# Editing a minibinder against a LytTR domain

The target is a LytTR family DNA-binding domain-containing protein from Chitinophagaceae.

Target sequence: MRPPFFIWQDRVLKKIQPEDVIAISSEKNYIKIFVTGNGYYLVRSTLTAALKKLPSDLIKRVHNRLAVSVNYADYIAKDHLQIEGGENPLPISRLHYRAFINSLNIIGGDDSGKKRNSRK

Starting binder: MSEEEEEERKKERAIERMLRIMEEYGMSPEQLRKFRRRAEGMSLFSLIFLLNQLQANVKRAKASPGASRESERRVVENFLKMTEPDDEFEEQ

Here is the predicted structure of the unmutated complex.
Amino acid sequence: MRPPFFIWQDRVLKKIQPEDVIAISSEKNYIKIFVTGNGYYLVRSTLTAALKKLPSDLIKRVHNRLAVSVNYADYIAKDHLQIEGGENPLPISRLHYRAFINSLNIIGGDDSGKKRNSRK
Amino acid sequence: MSEEEEEERKKERAIERMLRIMEEYGMSPEQLRKFRRRAEGMSLFSLIFLLNQLQANVKRAKASPGASRESERRVVENFLKMTEPDDEFEEQ
Repeated sequence: MRPPFFIWQDRVLKKIQPEDVIAISSEKNYIKIFVTGNGYYLVRSTLTAALKKLPSDLIKRVHNRLAVSVNYADYIAKDHLQIEGGENPLPISRLHYRAFINSLNIIGGDDSGKKRNSRK
Repeated sequence: MSEEEEEERKKERAIERMLRIMEEYGMSPEQLRKFRRRAEGMSLFSLIFLLNQLQANVKRAKASPGASRESERRVVENFLKMTEPDDEFEEQ
């Protein structure tokens, strides 16, 4: 279990488990932390600053203004992903795609069809 | 069309879809107007997450044993209340 993190809510610290985070979007002067059980928290922070305090193996940046939890990214395509239970896809920026994909635990090879890598 | 114009169209579409659901379940014109104003200040990502949550909440309510229009309306009303800002983020 990962250690919890804390956010200020109305001058009170609220504890959040990283496993409950679905995604974080950057707004104007704040971020929205979307959590399980419907809803989100508003925090006065940048996305970059928040990500420094979150488990980088769990919460990953996919856009300048969006990070997602790998626990909730159900389908990942080249330019979008779908969150578990969501019908509407979220974009993945071209600038973040490779780093995002390279950070994932992927079993098996996409190159199973590459003829040049086989001993034929 | 520019990327900003396409993003704005996607935002408007997401907002309209949520407003249509809220109106279907009897949210008042004042509630709809307030939500639209808040939503117009949100990012496209925030709007997509909210739309996904609203659609999933309604779908789950419809699939529940004993589902009724009233139980579905309550789910939509609770969603709307969840999106209301607290004082620290409202323009003063």

All structures here are predicted, and every outcome is computed from them rather than measured.

## Step 1

R17W + I48K + E88L is predicted to be very harmful. No reliable pose emerges, so the starting binder remains the working design. Binder Arg17 hydrogen-bonds to target Asn88, while Ile48, on helix 3, rests against target Asn88 and Leu90. A charge beside that leucine may be costly, though the edits cannot be separated.

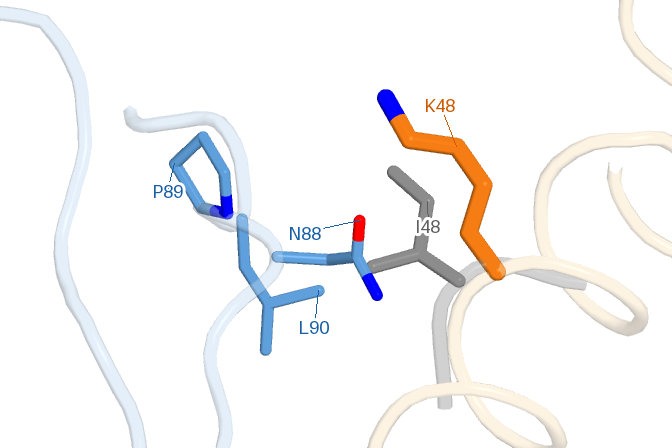
I48K near target Asn88, Pro89 and Leu90, with the old side chain gray, the new one orange and target residues blue. The close-ups each come from a single predicted structure, whose polar contacts are dashed; the description keeps to bonds found in a majority of the models.

## Step 2

S43E + S46D + L50M scores far below the working design. The complex cannot be placed with confidence. Both original serines make hydrogen bonds, Ser43 to target Glu27 and Ser46 to target Lys32, and Leu50 meets target Tyr40. Adding acids near that glutamate could cause repulsion.

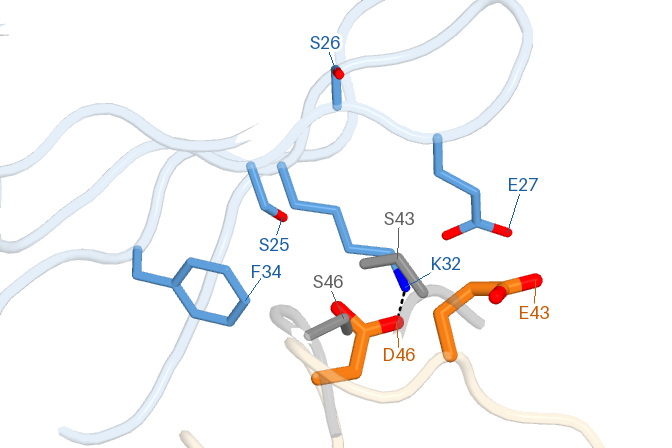
S46D and S43E near target Ser25, Glu27 and Lys32.

## Step 3

S46G + F49A + A56Q is computed to be unfavorable. On helix 3, Phe49 covers target Ala23, Phe34, Ile83 and Leu90, whereas alanine reaches only Phe34. Glycine gives up the bond to target Lys32. New contact between Gln56 and target Gly85 apparently cannot compensate.

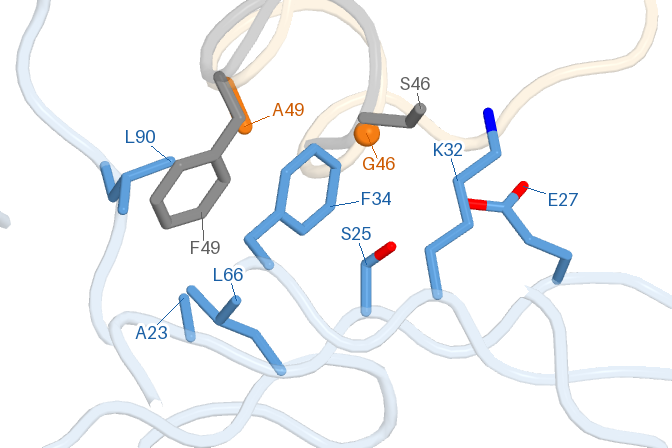
F49A and S46G with target Ala23, Lys32, Phe34 and Leu90.

## Step 4

F49M is predicted to be highly beneficial. It becomes the working design. Methionine retains target Ala23, Phe34 and Leu90 but loses Ile83, so added contact cannot explain the gain. A flexible chain may fit this hydrophobic patch more comfortably than a rigid ring.

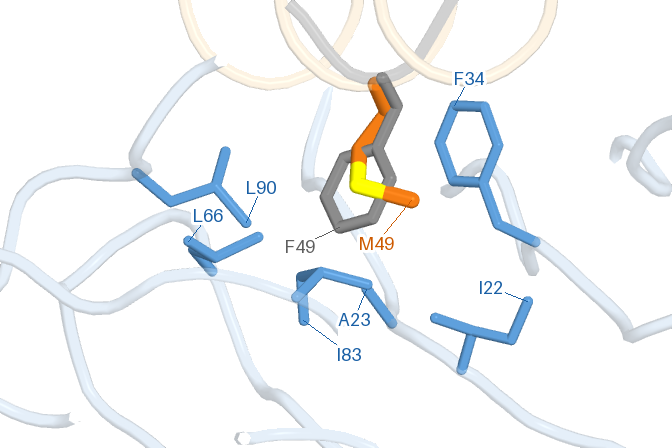
F49M among target Ala23, Phe34, Ile83 and Leu90.

## Step 5

S46E is predicted to be strongly deleterious. Glutamate turns serine's hydrogen bond with target Lys32 into a salt bridge, but also presses against target Glu27. Repulsion and extra bulk probably outweigh the new pairing, and Ser46 stays.

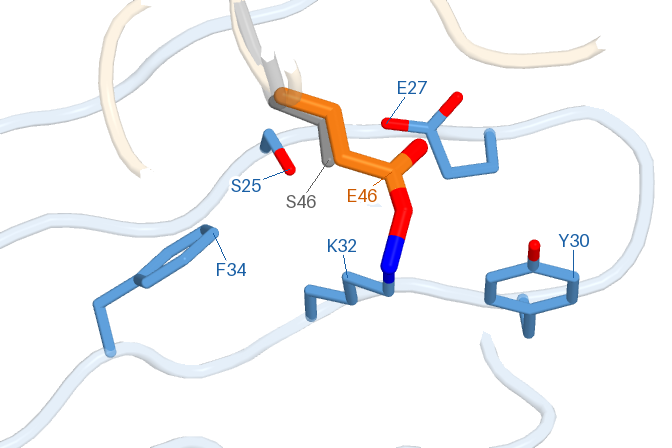
S46E beside target Glu27 and Lys32.

## Step 6

S46R + M49T + L50Y scores far below the working design. With no dependable pose, the cause is uncertain. Arginine brings bulk and positive charge toward target Lys32, threonine shortens the hydrophobic side chain at 49, and tyrosine adds a polar tip where leucine meets target Phe34 and Tyr40.

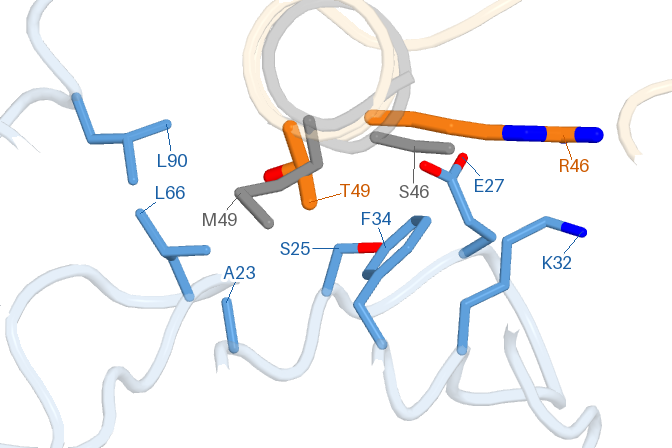
S46R and M49T near target Ala23, Lys32 and Phe34.

## Step 7

D86E is computed to be unfavorable. Either acid at this helix 4 position lies near target Asp10, so lengthening it leaves the like charges together. The contacts do not explain why glutamate fares worse, and Asp86 is retained.

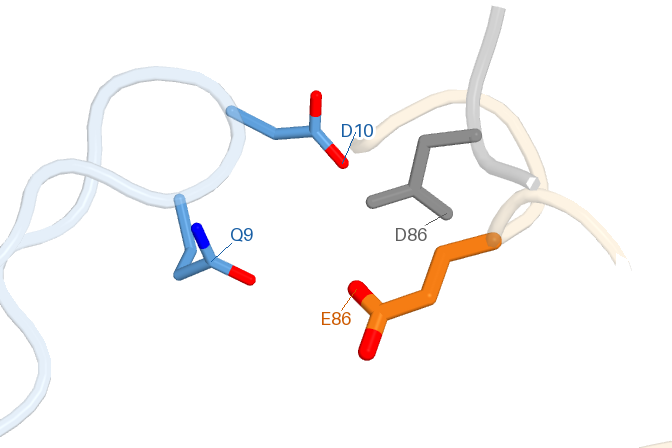
D86E near target Gln9 and Asp10, with the old binder superimposed on the new pose.

## Step 8

I48V is predicted to be very harmful. Valine still touches target Asn88 and Leu90, but binder Phe89, on helix 4, loses target Leu42. Removing a single carbon may loosen the fit enough to affect distant contacts, so Ile48 stays.

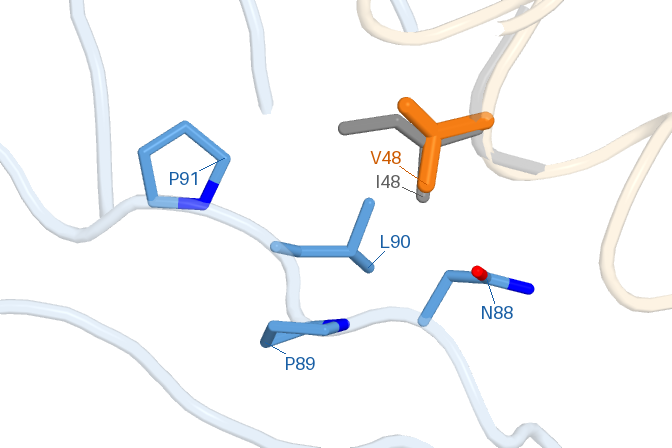
I48V against target Asn88 and Leu90.

## Step 9

R17D + L50F + Q53M scores above the working design. All three edits carry forward. Phe50 keeps leucine's contacts with target Phe34 and Tyr40 and extends to Lys32. Met53 trades glutamine's bond to the target Gly39 backbone for contact with Asn38, still touching Phe34.

On helix 1, Asp17 abandons target Asn88, and Glu7 loses its salt bridge to target Arg65. Fuller hydrophobic coverage of the target's strands plausibly outweighs these losses, though no edit is isolated.

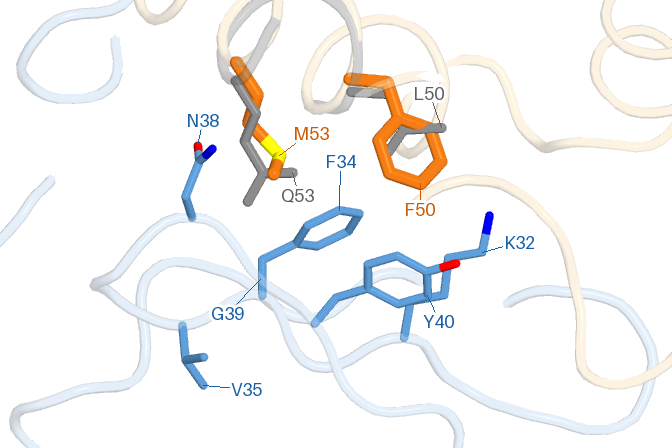
L50F and Q53M over target Lys32, Phe34, Asn38 and Tyr40.

## Step 10

M49E + K59L + M82P is predicted to be strongly deleterious. The pose shifts, with Glu49 bonding to target Ser25 and Lys32 and leaving Ala23 and Leu90. Leu59 cannot keep lysine's salt bridge to target Glu87, and Pro82 retains only a backbone bond to target Tyr40. Placing a charge in the hydrophobic patch is a likely contributor.

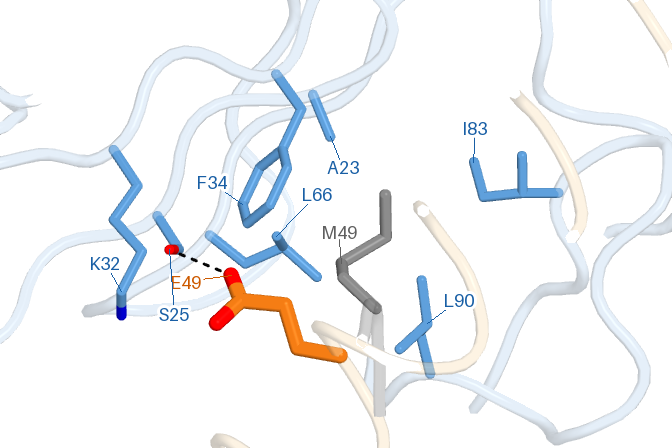
M49E near target Ala23, Ser25, Lys32 and Leu90.

## Step 11

F45E + P85Q + F89M is predicted to be helpful. The working design takes all three. Early in helix 3, Glu45 preserves phenylalanine's contacts with target His63, Arg65, Leu66 and Pro91, adding a hydrogen bond to the histidine and a salt bridge to the arginine. Binder Glu7 also regains Arg65.

On helix 4, two positions without steady contacts now engage. Gln85 bonds to the target Tyr40 backbone and touches Leu42, while Met89 lies against target Tyr30, Leu42 and Arg44. Either region could account for the gain.

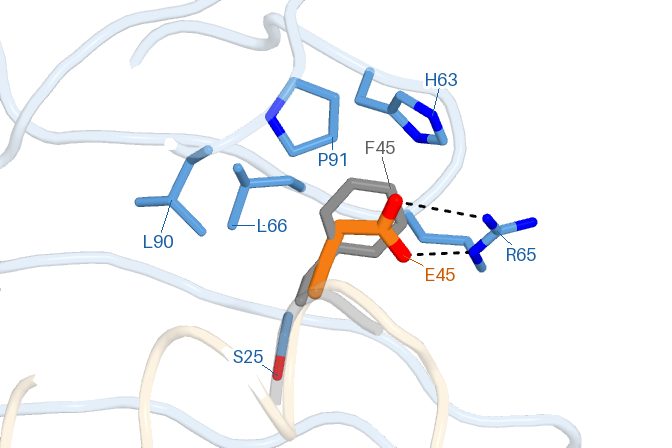
F45E with target His63, Arg65, Leu66 and Pro91.

## Step 12

R60N is predicted to be neutral. Arg60, late in helix 3, hydrogen-bonds to target Asn38, whereas the shorter asparagine finds no stable partner. That bond seems dispensable, but without a gain the arginine stays.

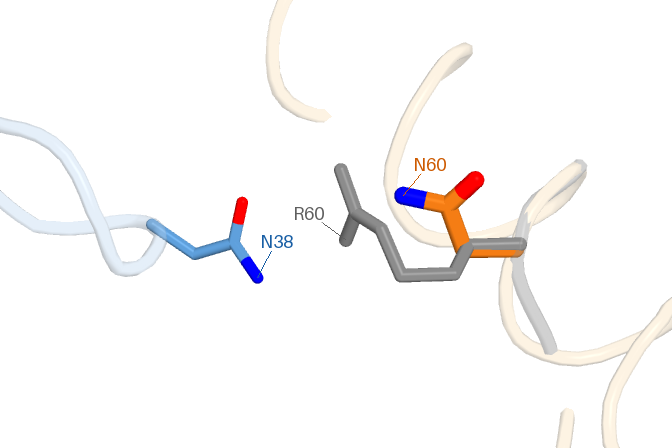
R60N near target Asn38.

## Step 13

R60Q is predicted to be harmless. Glutamine only grazes target Asn38, again suggesting that arginine's hydrogen bond contributes little. The working design is unchanged.

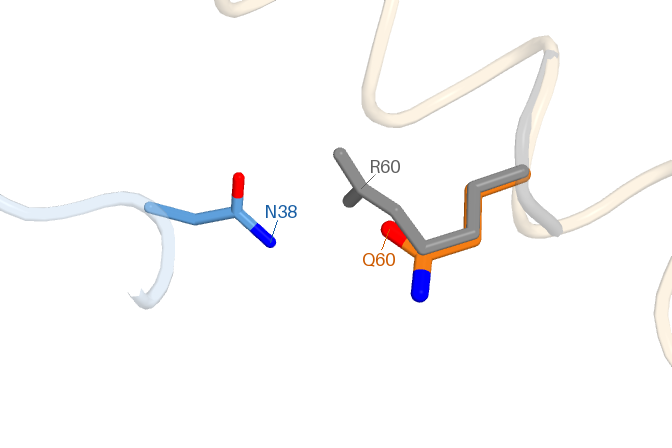
R60Q beside target Asn38.

## Step 14

E45I + I48T + M82D scores far below the working design. Ile45 forfeits the polar bonds to target His63 and Arg65, and Asp82 loses methionine's hold on target Tyr40. Thr48 keeps the same neighbors but, like valine earlier, is smaller than isoleucine. Any of these could contribute.

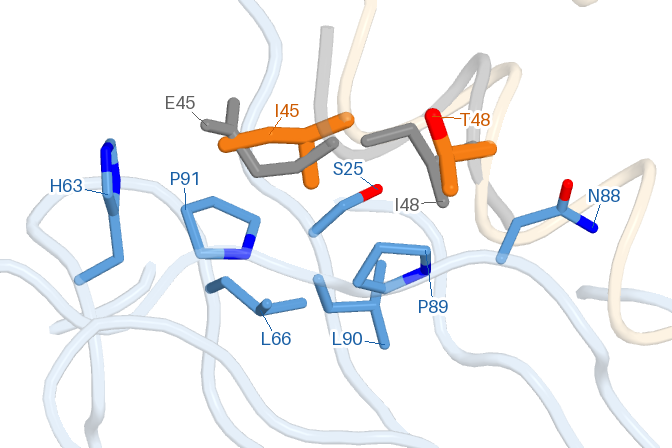
E45I and I48T near target His63, Leu66, Asn88 and Leu90.

## Step 15

S43E is predicted to be neutral. In the loop before helix 3, glutamate keeps the backbone bond to target Glu27 but loses serine's side-chain bonds to Ser26 and Glu27. A new salt bridge with target Arg65 may offset those losses and the nearby like charge. Ser43 remains.

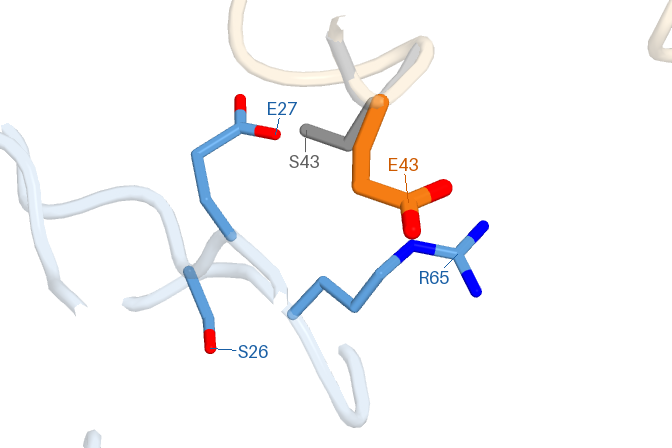
S43E among target Ser26, Glu27 and Arg65.

## Step 16

E7L + E45Q + N52S is computed to be highly unfavorable. Both salt bridges to target Arg65 disappear, and Gln45 touches only target Pro91. Midway along helix 3, serine appears too short to reproduce Asn52's hydrogen bonds to the target's Glu87 backbone and Asn88. The blame cannot be divided between these sites.

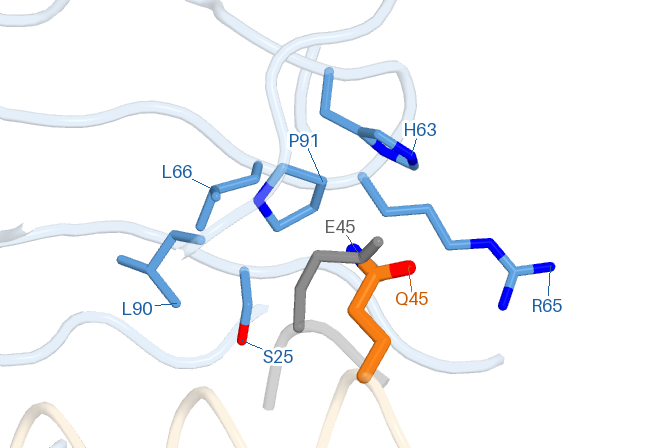
E45Q near target His63, Arg65 and Pro91.

## Step 17

S43H + M49F + D86R is predicted to be very harmful. Phe49 touches more of the target, adding Ile22, Leu66 and Ile83, yet methionine was preferred in step 4. Binder Asp86 has by now acquired a salt bridge to target Lys32 and hydrogen bonds to Tyr30 and Tyr40, an arrangement arginine disrupts. His43 also loses serine's side-chain bonds, so several causes are plausible.

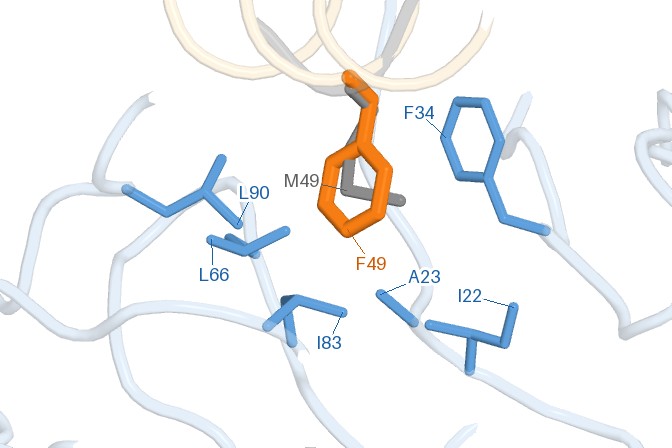
M49F among target Ile22, Phe34, Leu66 and Ile83.

## Step 18

G41H + Q85V + D86P scores below the working design. His41, on helix 2, only brushes target Glu27 and Lys28. Val85 cannot make glutamine's bond to target Tyr40, and Pro86 drops aspartate's contacts and may distort helix 4. Binder Met89 also loses target Arg44, consistent with that helix loosening.

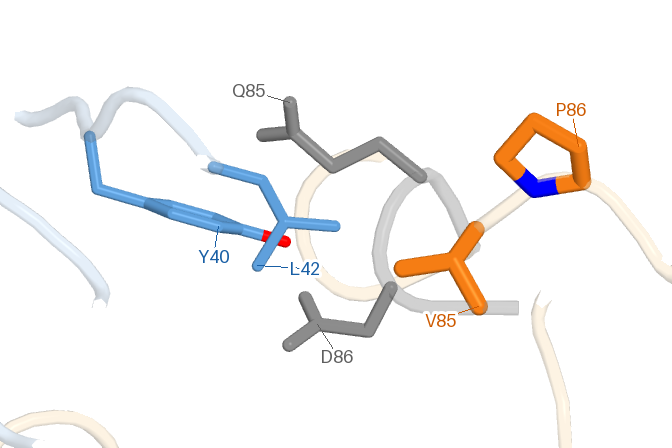
D86P and Q85V near target Tyr40 and Leu42, with the old binder superimposed on the new pose.

## Step 19

S43A + M53L + R60H is predicted to be deleterious. Ala43 keeps only the backbone bond to target Glu27, Leu53 no longer reaches target Gly39, and His60 loses the bond to target Asn38. Since that last bond appeared dispensable earlier, positions 43 and 53 are the likelier causes.

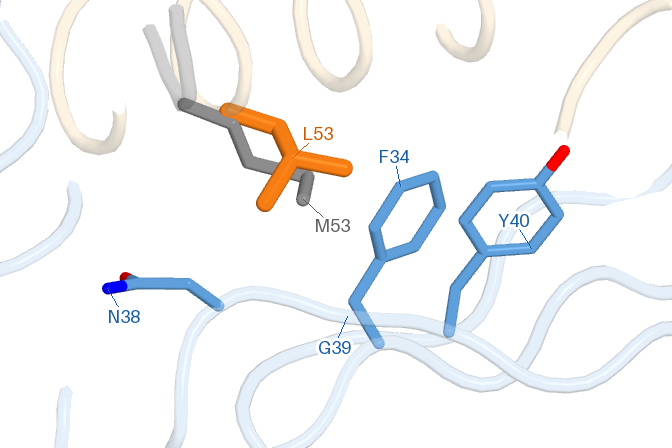
M53L beside target Phe34, Asn38 and Gly39.

## What this target wants

The best design comes from step 11 and carries R17D + F45E + F49M + L50F + Q53M + P85Q + F89M. It scores far above the start, with a confidently predicted interface.

Final binder: MSEEEEEERKKERAIEDMLRIMEEYGMSPEQLRKFRRRAEGMSLESLIMFLNMLQANVKRAKASPGASRESERRVVENFLKMTEQDDEMEEQ

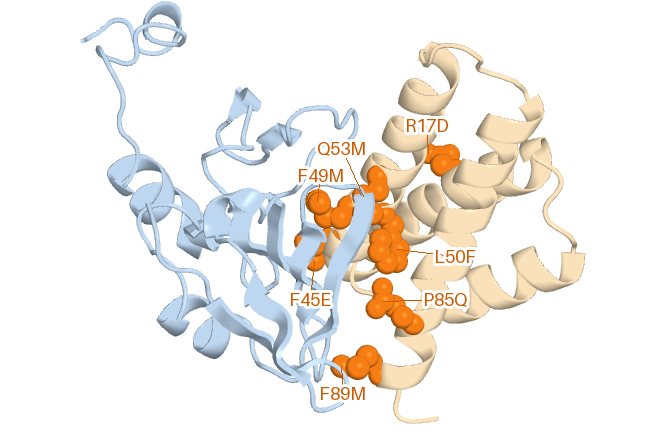
The final complex, with the target pale blue, the binder pale orange and side chains that differ from the start as orange spheres.

The predictions favor binder helix 3 as the core of the interface. Single edits give the clearest evidence: flexible, hydrophobic methionine at 49 over target Ala23, Phe34 and Leu90, isoleucine at 48 against Leu90, and small, polar serine at 46 near Glu27 and Lys32.

Combined edits suggest an aromatic ring at 50 and methionine at 53 over target Phe34, an acid at 45 facing His63 and Arg65, and asparagine at 52 bonding to the loop around Asn88. On binder helix 4, they favor Met82, Gln85, Asp86 and Met89 along the target surface formed by Tyr30, Tyr40 and Leu42. Binder position 60 tolerates asparagine or glutamine, and 43 accepts glutamate.

The predictions argue against shrinking binder residue 48, placing charge or bulk at 46, putting a short or charged side chain at 49, and replacing Asp86. Extra contacts alone are a poor guide, since both phenylalanine at 49 and a salt bridge from 46 score far below the alternatives that touch less.